Variants of a minibinder against a MerR-type helix-turn-helix protein

The target was an HTH MerR-type domain-containing protein from Actinomycetota, possibly one domain of a longer chain. Its modelled binding site was mostly helical, with strands along one part, and the binder was a 64-residue miniprotein with three helices.

Target sequence: MGGRMQIGEVAERTGLSLRTIRYYEEVGLVVPSDRSQGGFRLYAEPDVDRLQVIKRMKPLGFQLEEMRELLALLETHSATDDRDQHLDRLAAFHAAAEERCEELRAQLRIAEEFAGALRAYLPGD

Starting binder: SIEFRINKSFAILVKRIKEAAAAGDGELAQKYFNAGFALDELFPEVPFEGAEEGDGVWEKYLNQ

The two are predicted to dock like this:
Amino acid sequence: MGGRMQIGEVAERTGLSLRTIRYYEEVGLVVPSDRSQGGFRLYAEPDVDRLQVIKRMKPLGFQLEEMRELLALLETHSATDDRDQHLDRLAAFHAAAEERCEELRAQLRIAEEFAGALRAYLPGD
Amino acid sequence: SIEFRINKSFAILVKRIKEAAAAGDGELAQKYFNAGFALDELFPEVPFEGAEEGDGVWEKYLNQ
Repeated sequence: MGGRMQIGEVAERTGLSLRTIRYYEEVGLVVPSDRSQGGFRLYAEPDVDRLQVIKRMKPLGFQLEEMRELLALLETHSATDDRDQHLDRLAAFHAAAEERCEELRAQLRIAEEFAGALRAYLPGD
Repeated sequence: SIEFRINKSFAILVKRIKEAAAAGDGELAQKYFNAGFALDELFPEVPFEGAEEGDGVWEKYLNQ
């Protein structure tokens, strides 16, 4: 009852547009937990958490199916029959995220070298 | 209006994603999904009236 949010508050907390939040709902990534008696979508804290995961995965180049998989993975407990597989898959996401971070750092270094090289074309003394 | 045109573009993308998924074409679904991110980055200030409306809100844009 308490702690439920409408889409406007969710957008403020996540920094996502209303359009993006509804977009994620339509493709089945994050579906609101409930509806008010007036029919408005109600979001809970776990829904906000899921939106934040997606928001962080997007700039690292993760694809839609990877987003679905990680969200599902974070909702399951490690006490399932496939605990080792669960942890192996989570470790794979961690490794992929680290690799993508390193790729971004390499791109930043190239961009910084170019920006610095442009100095040679400025009027110098 | 710019709001209408942007939201109609999103409605088309949602439709195309669902069609590609139904056809088992995950690569195509991914391409349409990524286009939605690019579109939203270009027009972050454009509102989405009807965000609270029911499941048919996107079809409303497609019919106009």

All structures were predicted, and every effect on binding was a computational judgement of the modelled interface, not a measurement.

In the starting design, the binder's first two helices laid Phe10, Val14, Ile17, Phe33 and Phe37 over a patch that included target Tyr23, Tyr24, Val27 and Leu64. Binder Asp40 formed a salt bridge with target Arg19, and the long loop that followed ran past target Arg22, Arg35 and Arg41. Each mutant was made from, and compared with, the best design so far, called the template.

The mutant with F48M and G56A ranked about level with the template. In the binder's loop, Phe48 had rested against target Arg19 and Arg22, whereas methionine kept only Arg19. Position 56 made no lasting contact as glycine or alanine. A flexible hydrophobic chain seemed an adequate substitute for the ring, but neither edit was kept.

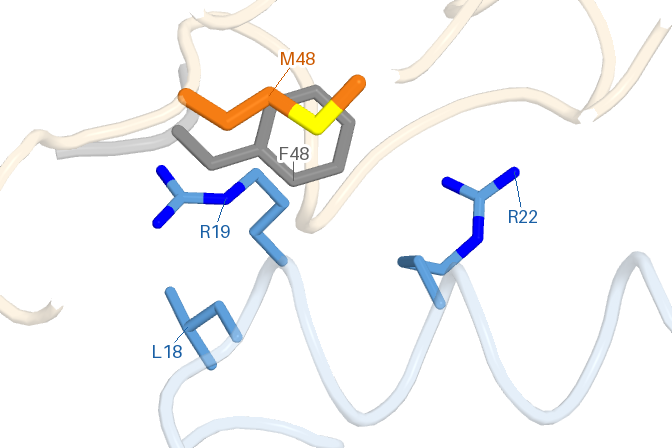
F48M is shown beside target Leu18, Arg19 and Arg22, with the old side chain gray, the new one orange and the target residues blue. Each close-up shows one of several predicted models, with close polar atoms joined by dashes; some don't hold up in repeat predictions, and the text doesn't count them.

F10R was predicted to weaken binding greatly. Phe10, in the binder's first helix, had lain against target Arg19 and Tyr23, and the mutant could not be placed reliably on the target. Losing that aromatic surface while bringing a positive charge close to Arg19 was a likely cause.

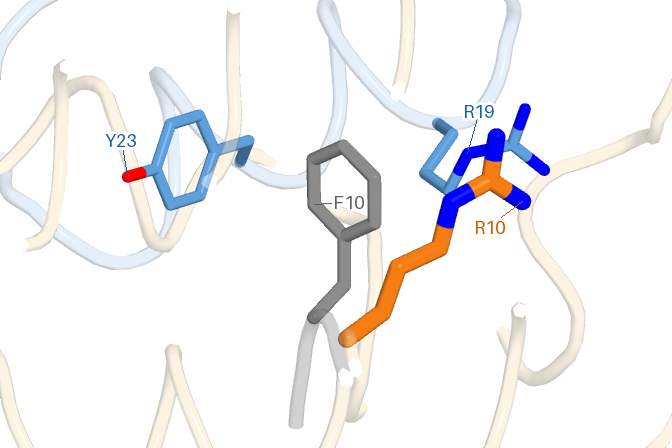
F10R is overlaid on the template's pose, beside target Arg19 and Tyr23.

With A21Q and D40E, predicted affinity was higher. Binder Ala21 had made no lasting contact, but glutamine reached from the first helix to hydrogen bond with the backbone of target Val27. In the second helix, Glu40 kept the aspartate's hydrogen bond to target Ser17 and salt bridge to Arg19, while giving up the bond to Thr20. The extra reach of either side chain could have been responsible, and both edits entered the template.

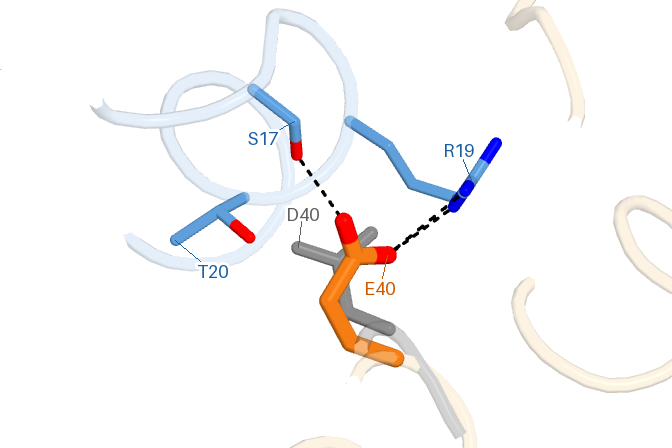
D40E is shown with target Ser17, Arg19 and Thr20.

Q21H with E52K was predicted to be harmless, though no help. Histidine lost the bond to target Val27 and only grazed Leu64, Glu65 and Arg68. In the binder's loop, Lys52 stayed against target Ile7 but lost the glutamate's contact with Phe40. Neither that hydrogen bond nor the negative charge appeared essential, and the template stayed as it was.

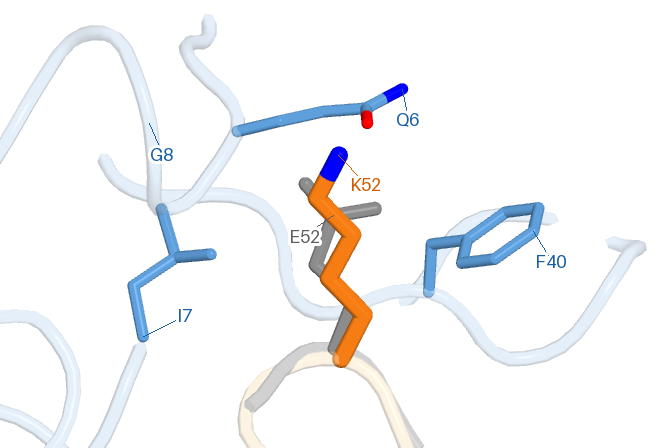
E52K is shown with target Gln6, Ile7, Gly8 and Phe40.

Q21V left predicted affinity essentially unchanged. Valine's side chain could not hydrogen bond to target Val27 and merely brushed Arg68. This again suggested that the bond from binder Gln21 was worth little, and hinted that D40E had mattered more in the earlier pair, although it was never tried alone. Glutamine was retained.

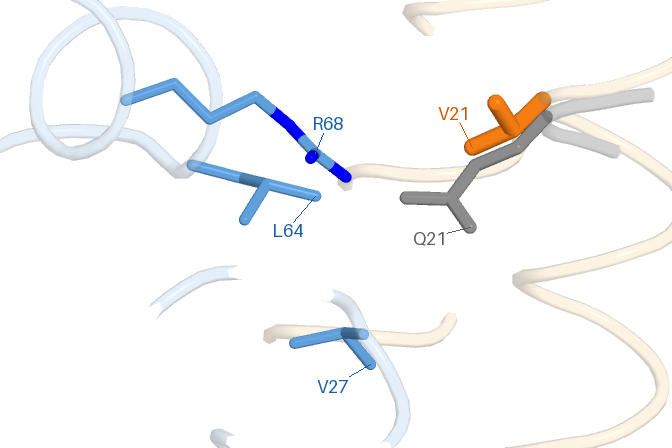
Q21V is shown near target Val27, Leu64 and Arg68.

The mutant carrying E40S and F43K was predicted to bind worse. Binder Ser40 made hydrogen bonds to target Ser17 and Thr20 and still touched Arg19, but without a salt bridge. At loop position 43, a backbone hydrogen bond to Arg19 gave way to a glancing contact. The binder shifted, and its first helix lost contacts with target Arg19, Glu26 and Val27. Removing an acid and adding a base near an arginine plausibly spoiled the charge match.

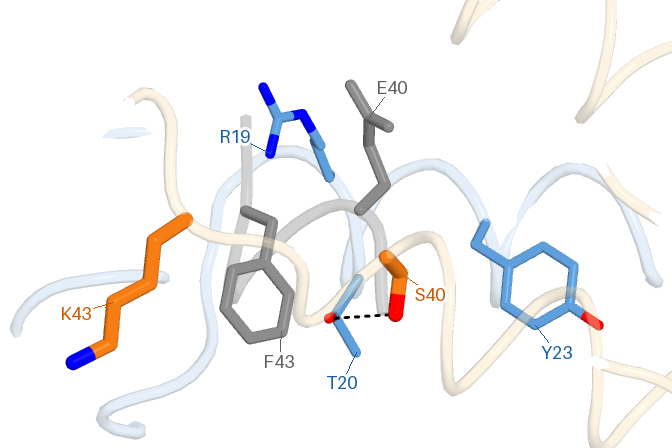
E40S and F43K are shown with target Arg19, Thr20 and Tyr23, with the old binder overlaid on the new pose.

I17Q ranked far lower than the template. Ile17 had extended from the binder's first helix onto target Tyr23 and Val27, and with glutamine no dependable bound arrangement emerged. A polar amide was probably costly to bury against such a hydrophobic surface.

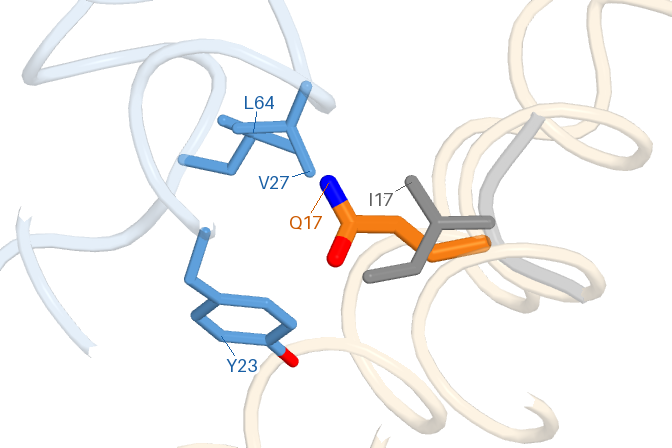
I17Q is overlaid on the template's pose, near target Tyr23, Val27 and Leu64.

G26T and G36F together were predicted to strengthen binding greatly. Both glycines, in the binder's second helix, had scarcely reached the target. Thr26 now rested on target Glu65, and Phe36 on Arg19 and Tyr23. Binder Phe37 also gained contact with target Thr20 and Tyr23, and binder Trp58 hydrogen bonded to target Glu26, although some contacts lapsed, including that of binder Phe10 with Tyr23. Filling empty space probably helped, and replacing flexible glycines may have steadied the helix. The shares of the two edits were not separated, and both were carried forward.

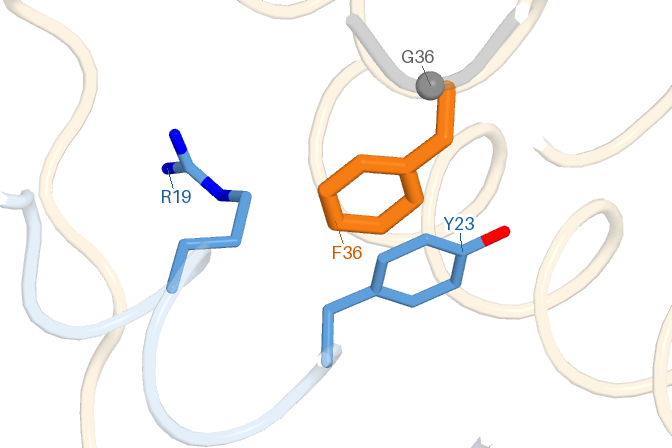
G36F is shown with target Arg19 and Tyr23.

Predicted affinity was much lower with V14H and F48Y. Binder Val14 had touched target Tyr23 and Glu26, whereas histidine kept only Glu26, which also lost its salt bridge to binder Lys18 and hydrogen bond to binder Trp58. Tyr48 preserved the loop's contacts with target Arg19 and Arg22, adding Leu18 and a hydrogen bond to Arg22. The losses pointed toward a poor fit for histidine in the first helix, though neither edit was isolated.

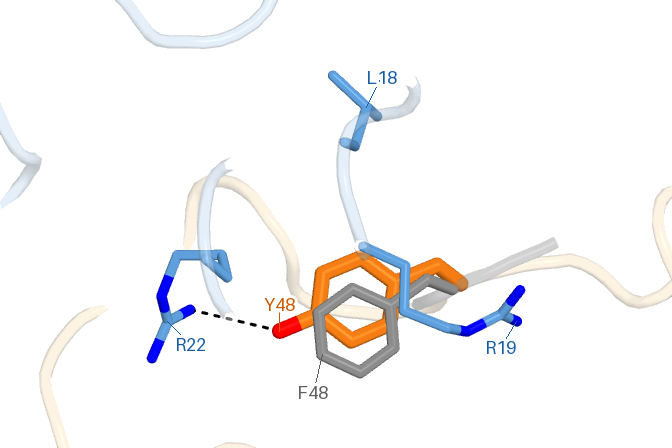
F48Y is shown with target Leu18, Arg19 and Arg22.

Combining Q21Y with F36M was predicted to be harmful. Binder Tyr21 traded the bond to target Val27 for packing against Leu64 and Arg68 and hydrogen bonds to Glu65 and Arg68. Binder Met36 kept target Tyr23 but lost Arg19, and its neighbour Phe37 came away from Tyr23. Looser packing in the middle of the site may have outweighed the new contacts at its edge.

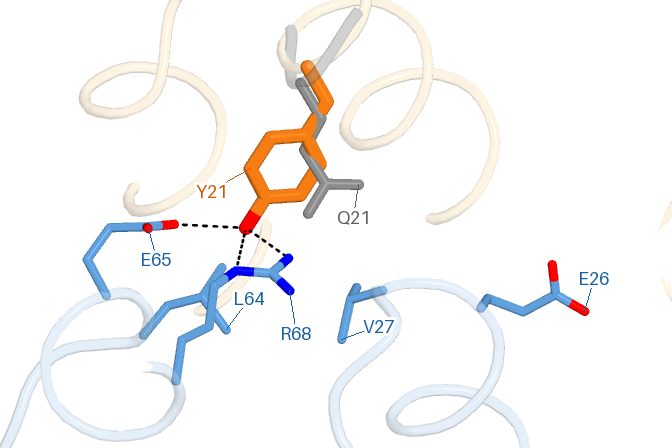
Q21Y is shown with target Glu26, Val27, Leu64, Glu65 and Arg68.

The A51W and G54Y mutant was predicted to bind far worse. In the binder's loop, Ala51 had touched target Leu18 and made a backbone hydrogen bond to Arg22. Tryptophan lay against Leu18 and Arg19 without that bond. Binder Gly54 had skimmed target Arg22, Arg35, Gly39 and Arg41, while tyrosine sat loosely by Ser17 and Leu18, with the binder in a different pose. The loop probably could not accommodate the added bulk along its original path.

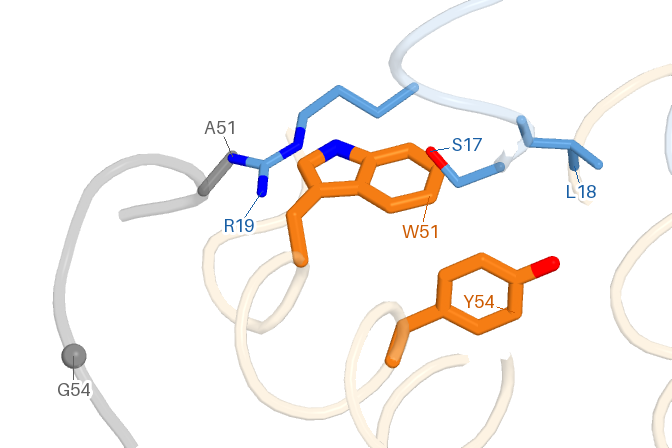
A51W and G54Y are shown with target Ser17, Leu18 and Arg19, with the old binder overlaid on the new pose.

E40Y paired with F48Y ranked much lower. Binder Glu40 had bonded to target Ser17 and Arg19, and binder Phe48 had covered Arg19 and Arg22, but the mutant's placement was too uncertain to assign contacts. Exchanging the salt bridge for a bulky neutral ring was a plausible cause. However, both mutants containing F48Y fared badly, so that edit could not be cleared.

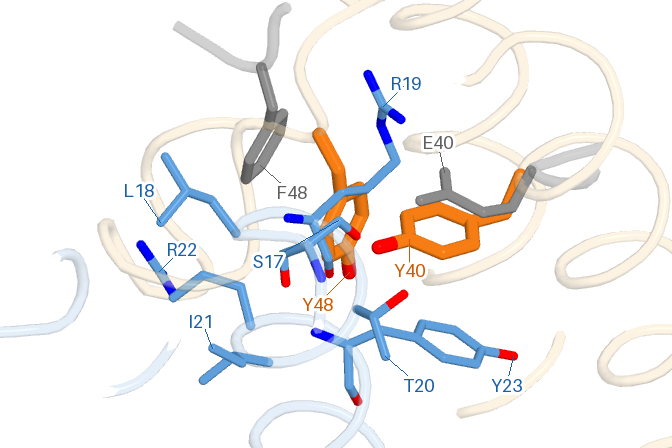
E40Y and F48Y are overlaid on the template's pose, along target residues Ser17 through Tyr23.

N7W was predicted to be helpful. Asn7, in the binder's first helix, had hydrogen bonded to target Arg19, whereas tryptophan made no persistent contact with the target. The only contact gained was between binder Phe48 and target Leu18. The contacts did not clearly explain the improvement, but N7W joined the template.

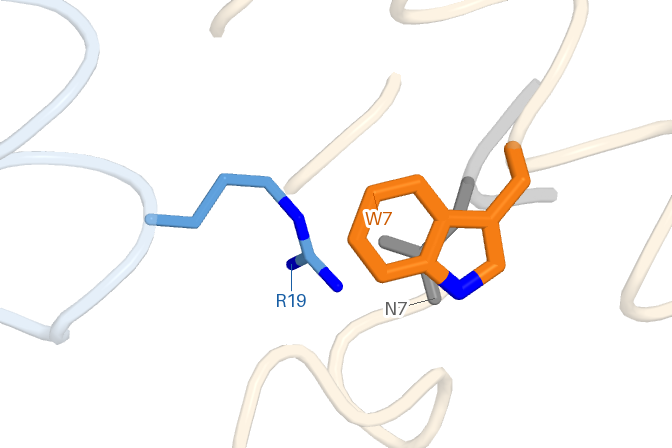
N7W is shown near target Arg19.

For F36E with E49M, predicted affinity fell sharply. Binder Phe36 had covered target Arg19 and Tyr23, while Glu49 in the loop had only brushed target Leu18. No reliable complex was obtained for the mutant. Although glutamate could in principle have paired with Arg19, it was probably a poor replacement for a ring against Tyr23, and a cost from E49M remained possible.

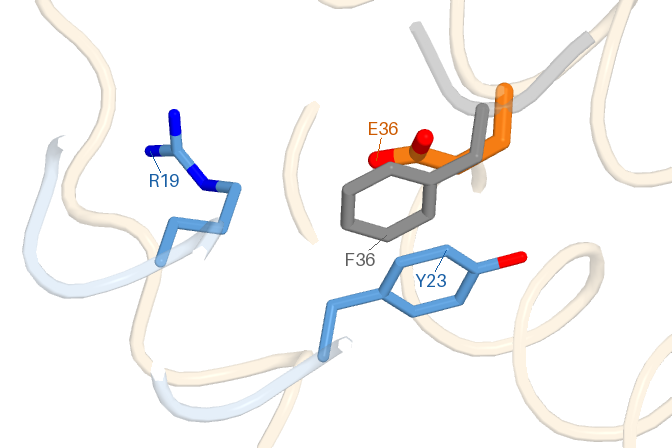
F36E is overlaid on the template's pose, beside target Arg19 and Tyr23.

Q30I and F36M were predicted to weaken binding severely, leaving the binder without a well-defined position. Gln30, in its second helix, had leaned on target Gln63 and hydrogen bonded to the backbone of Leu64, a bond that an isoleucine side chain could not make. Methionine again removed the ring that had met target Arg19 and Tyr23. Loosening two anchors on one helix may have compounded the damage.

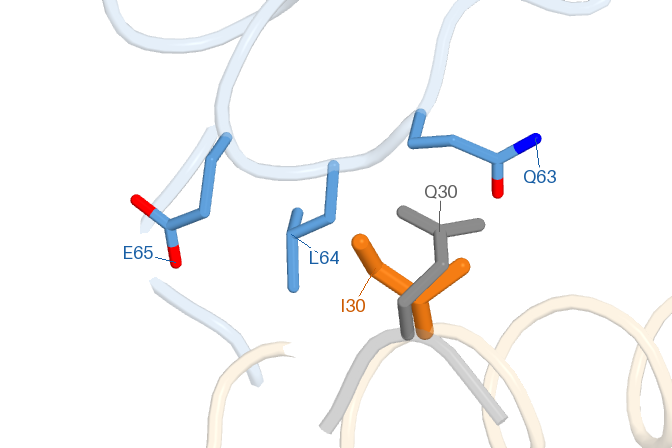
Q30I is overlaid on the template's pose, near target Gln63, Leu64 and Glu65.

The mutant with F37S and F48E ranked far lower. Binder Phe37 had nestled among target Thr20, Tyr23, Tyr24 and Lys58, where serine offered only a hydrogen bond to Lys58. Binder Glu48 hardly reached target Leu18 and lost the ring's contacts with Arg19 and Arg22. Binder Glu40 also left target Ser17 and Arg19 for Lys58, and binder Phe36 lost Arg19. These polar side chains apparently could not replace the broad packing of the two rings.

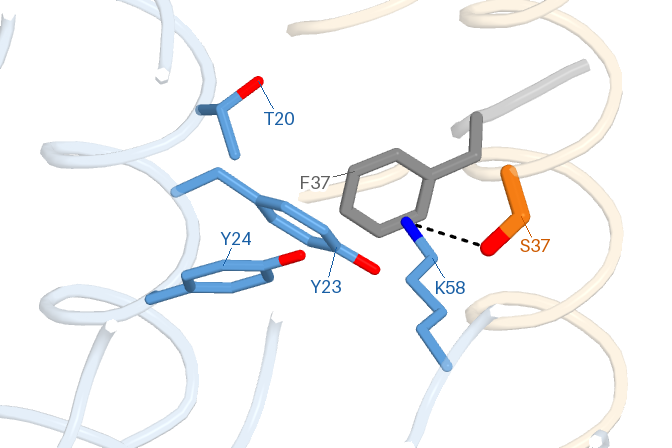
F37S is shown with target Thr20, Tyr23, Tyr24 and Lys58.

The best design overall was the template carrying N7W, A21Q, G26T, G36F and D40E. It ranked far higher than the start, and its interface was predicted with confidence.

Best binder: SIEFRIWKSFAILVKRIKEAQAAGDTELAQKYFNAFFALEELFPEVPFEGAEEGDGVWEKYLNQ

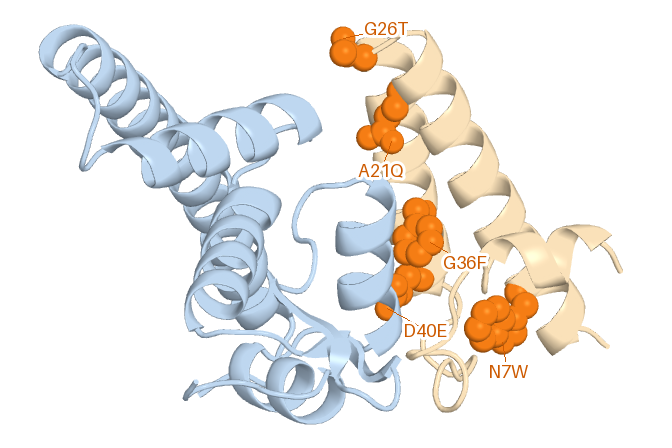
The whole complex is shown with the target pale blue, the binder pale orange and the side chains that differ from the start as orange spheres.

The predictions favored a hydrophobic face over target Tyr23 and its neighbours, built from binder Phe10, Val14, Ile17, Phe33, Phe36 and Phe37, although Phe33 was never varied. Target Arg19 appeared to want both an acidic partner, supplied by binder Glu40, and nonpolar cover from binder positions 10, 36 and 48. At one edge, binder Thr26 and Gln30 met target Gln63 to Glu65. At the other, binder Glu53 and Asp55, also unvaried, formed salt bridges with the arginines of the target's strands. Binder position 21 accepted glutamine, histidine or valine, position 48 seemed to tolerate methionine, and tryptophan was preferred to asparagine at 7 for unclear reasons.

The predictions disfavored arginine at binder position 10 and glutamine at 17. Less directly, through paired edits, they argued against polar residues at 14, 36 or 37, methionine at 36, isoleucine at 30, loss of the acid at 40, tyrosine or glutamate at 48, and large rings at loop positions 51 and 54.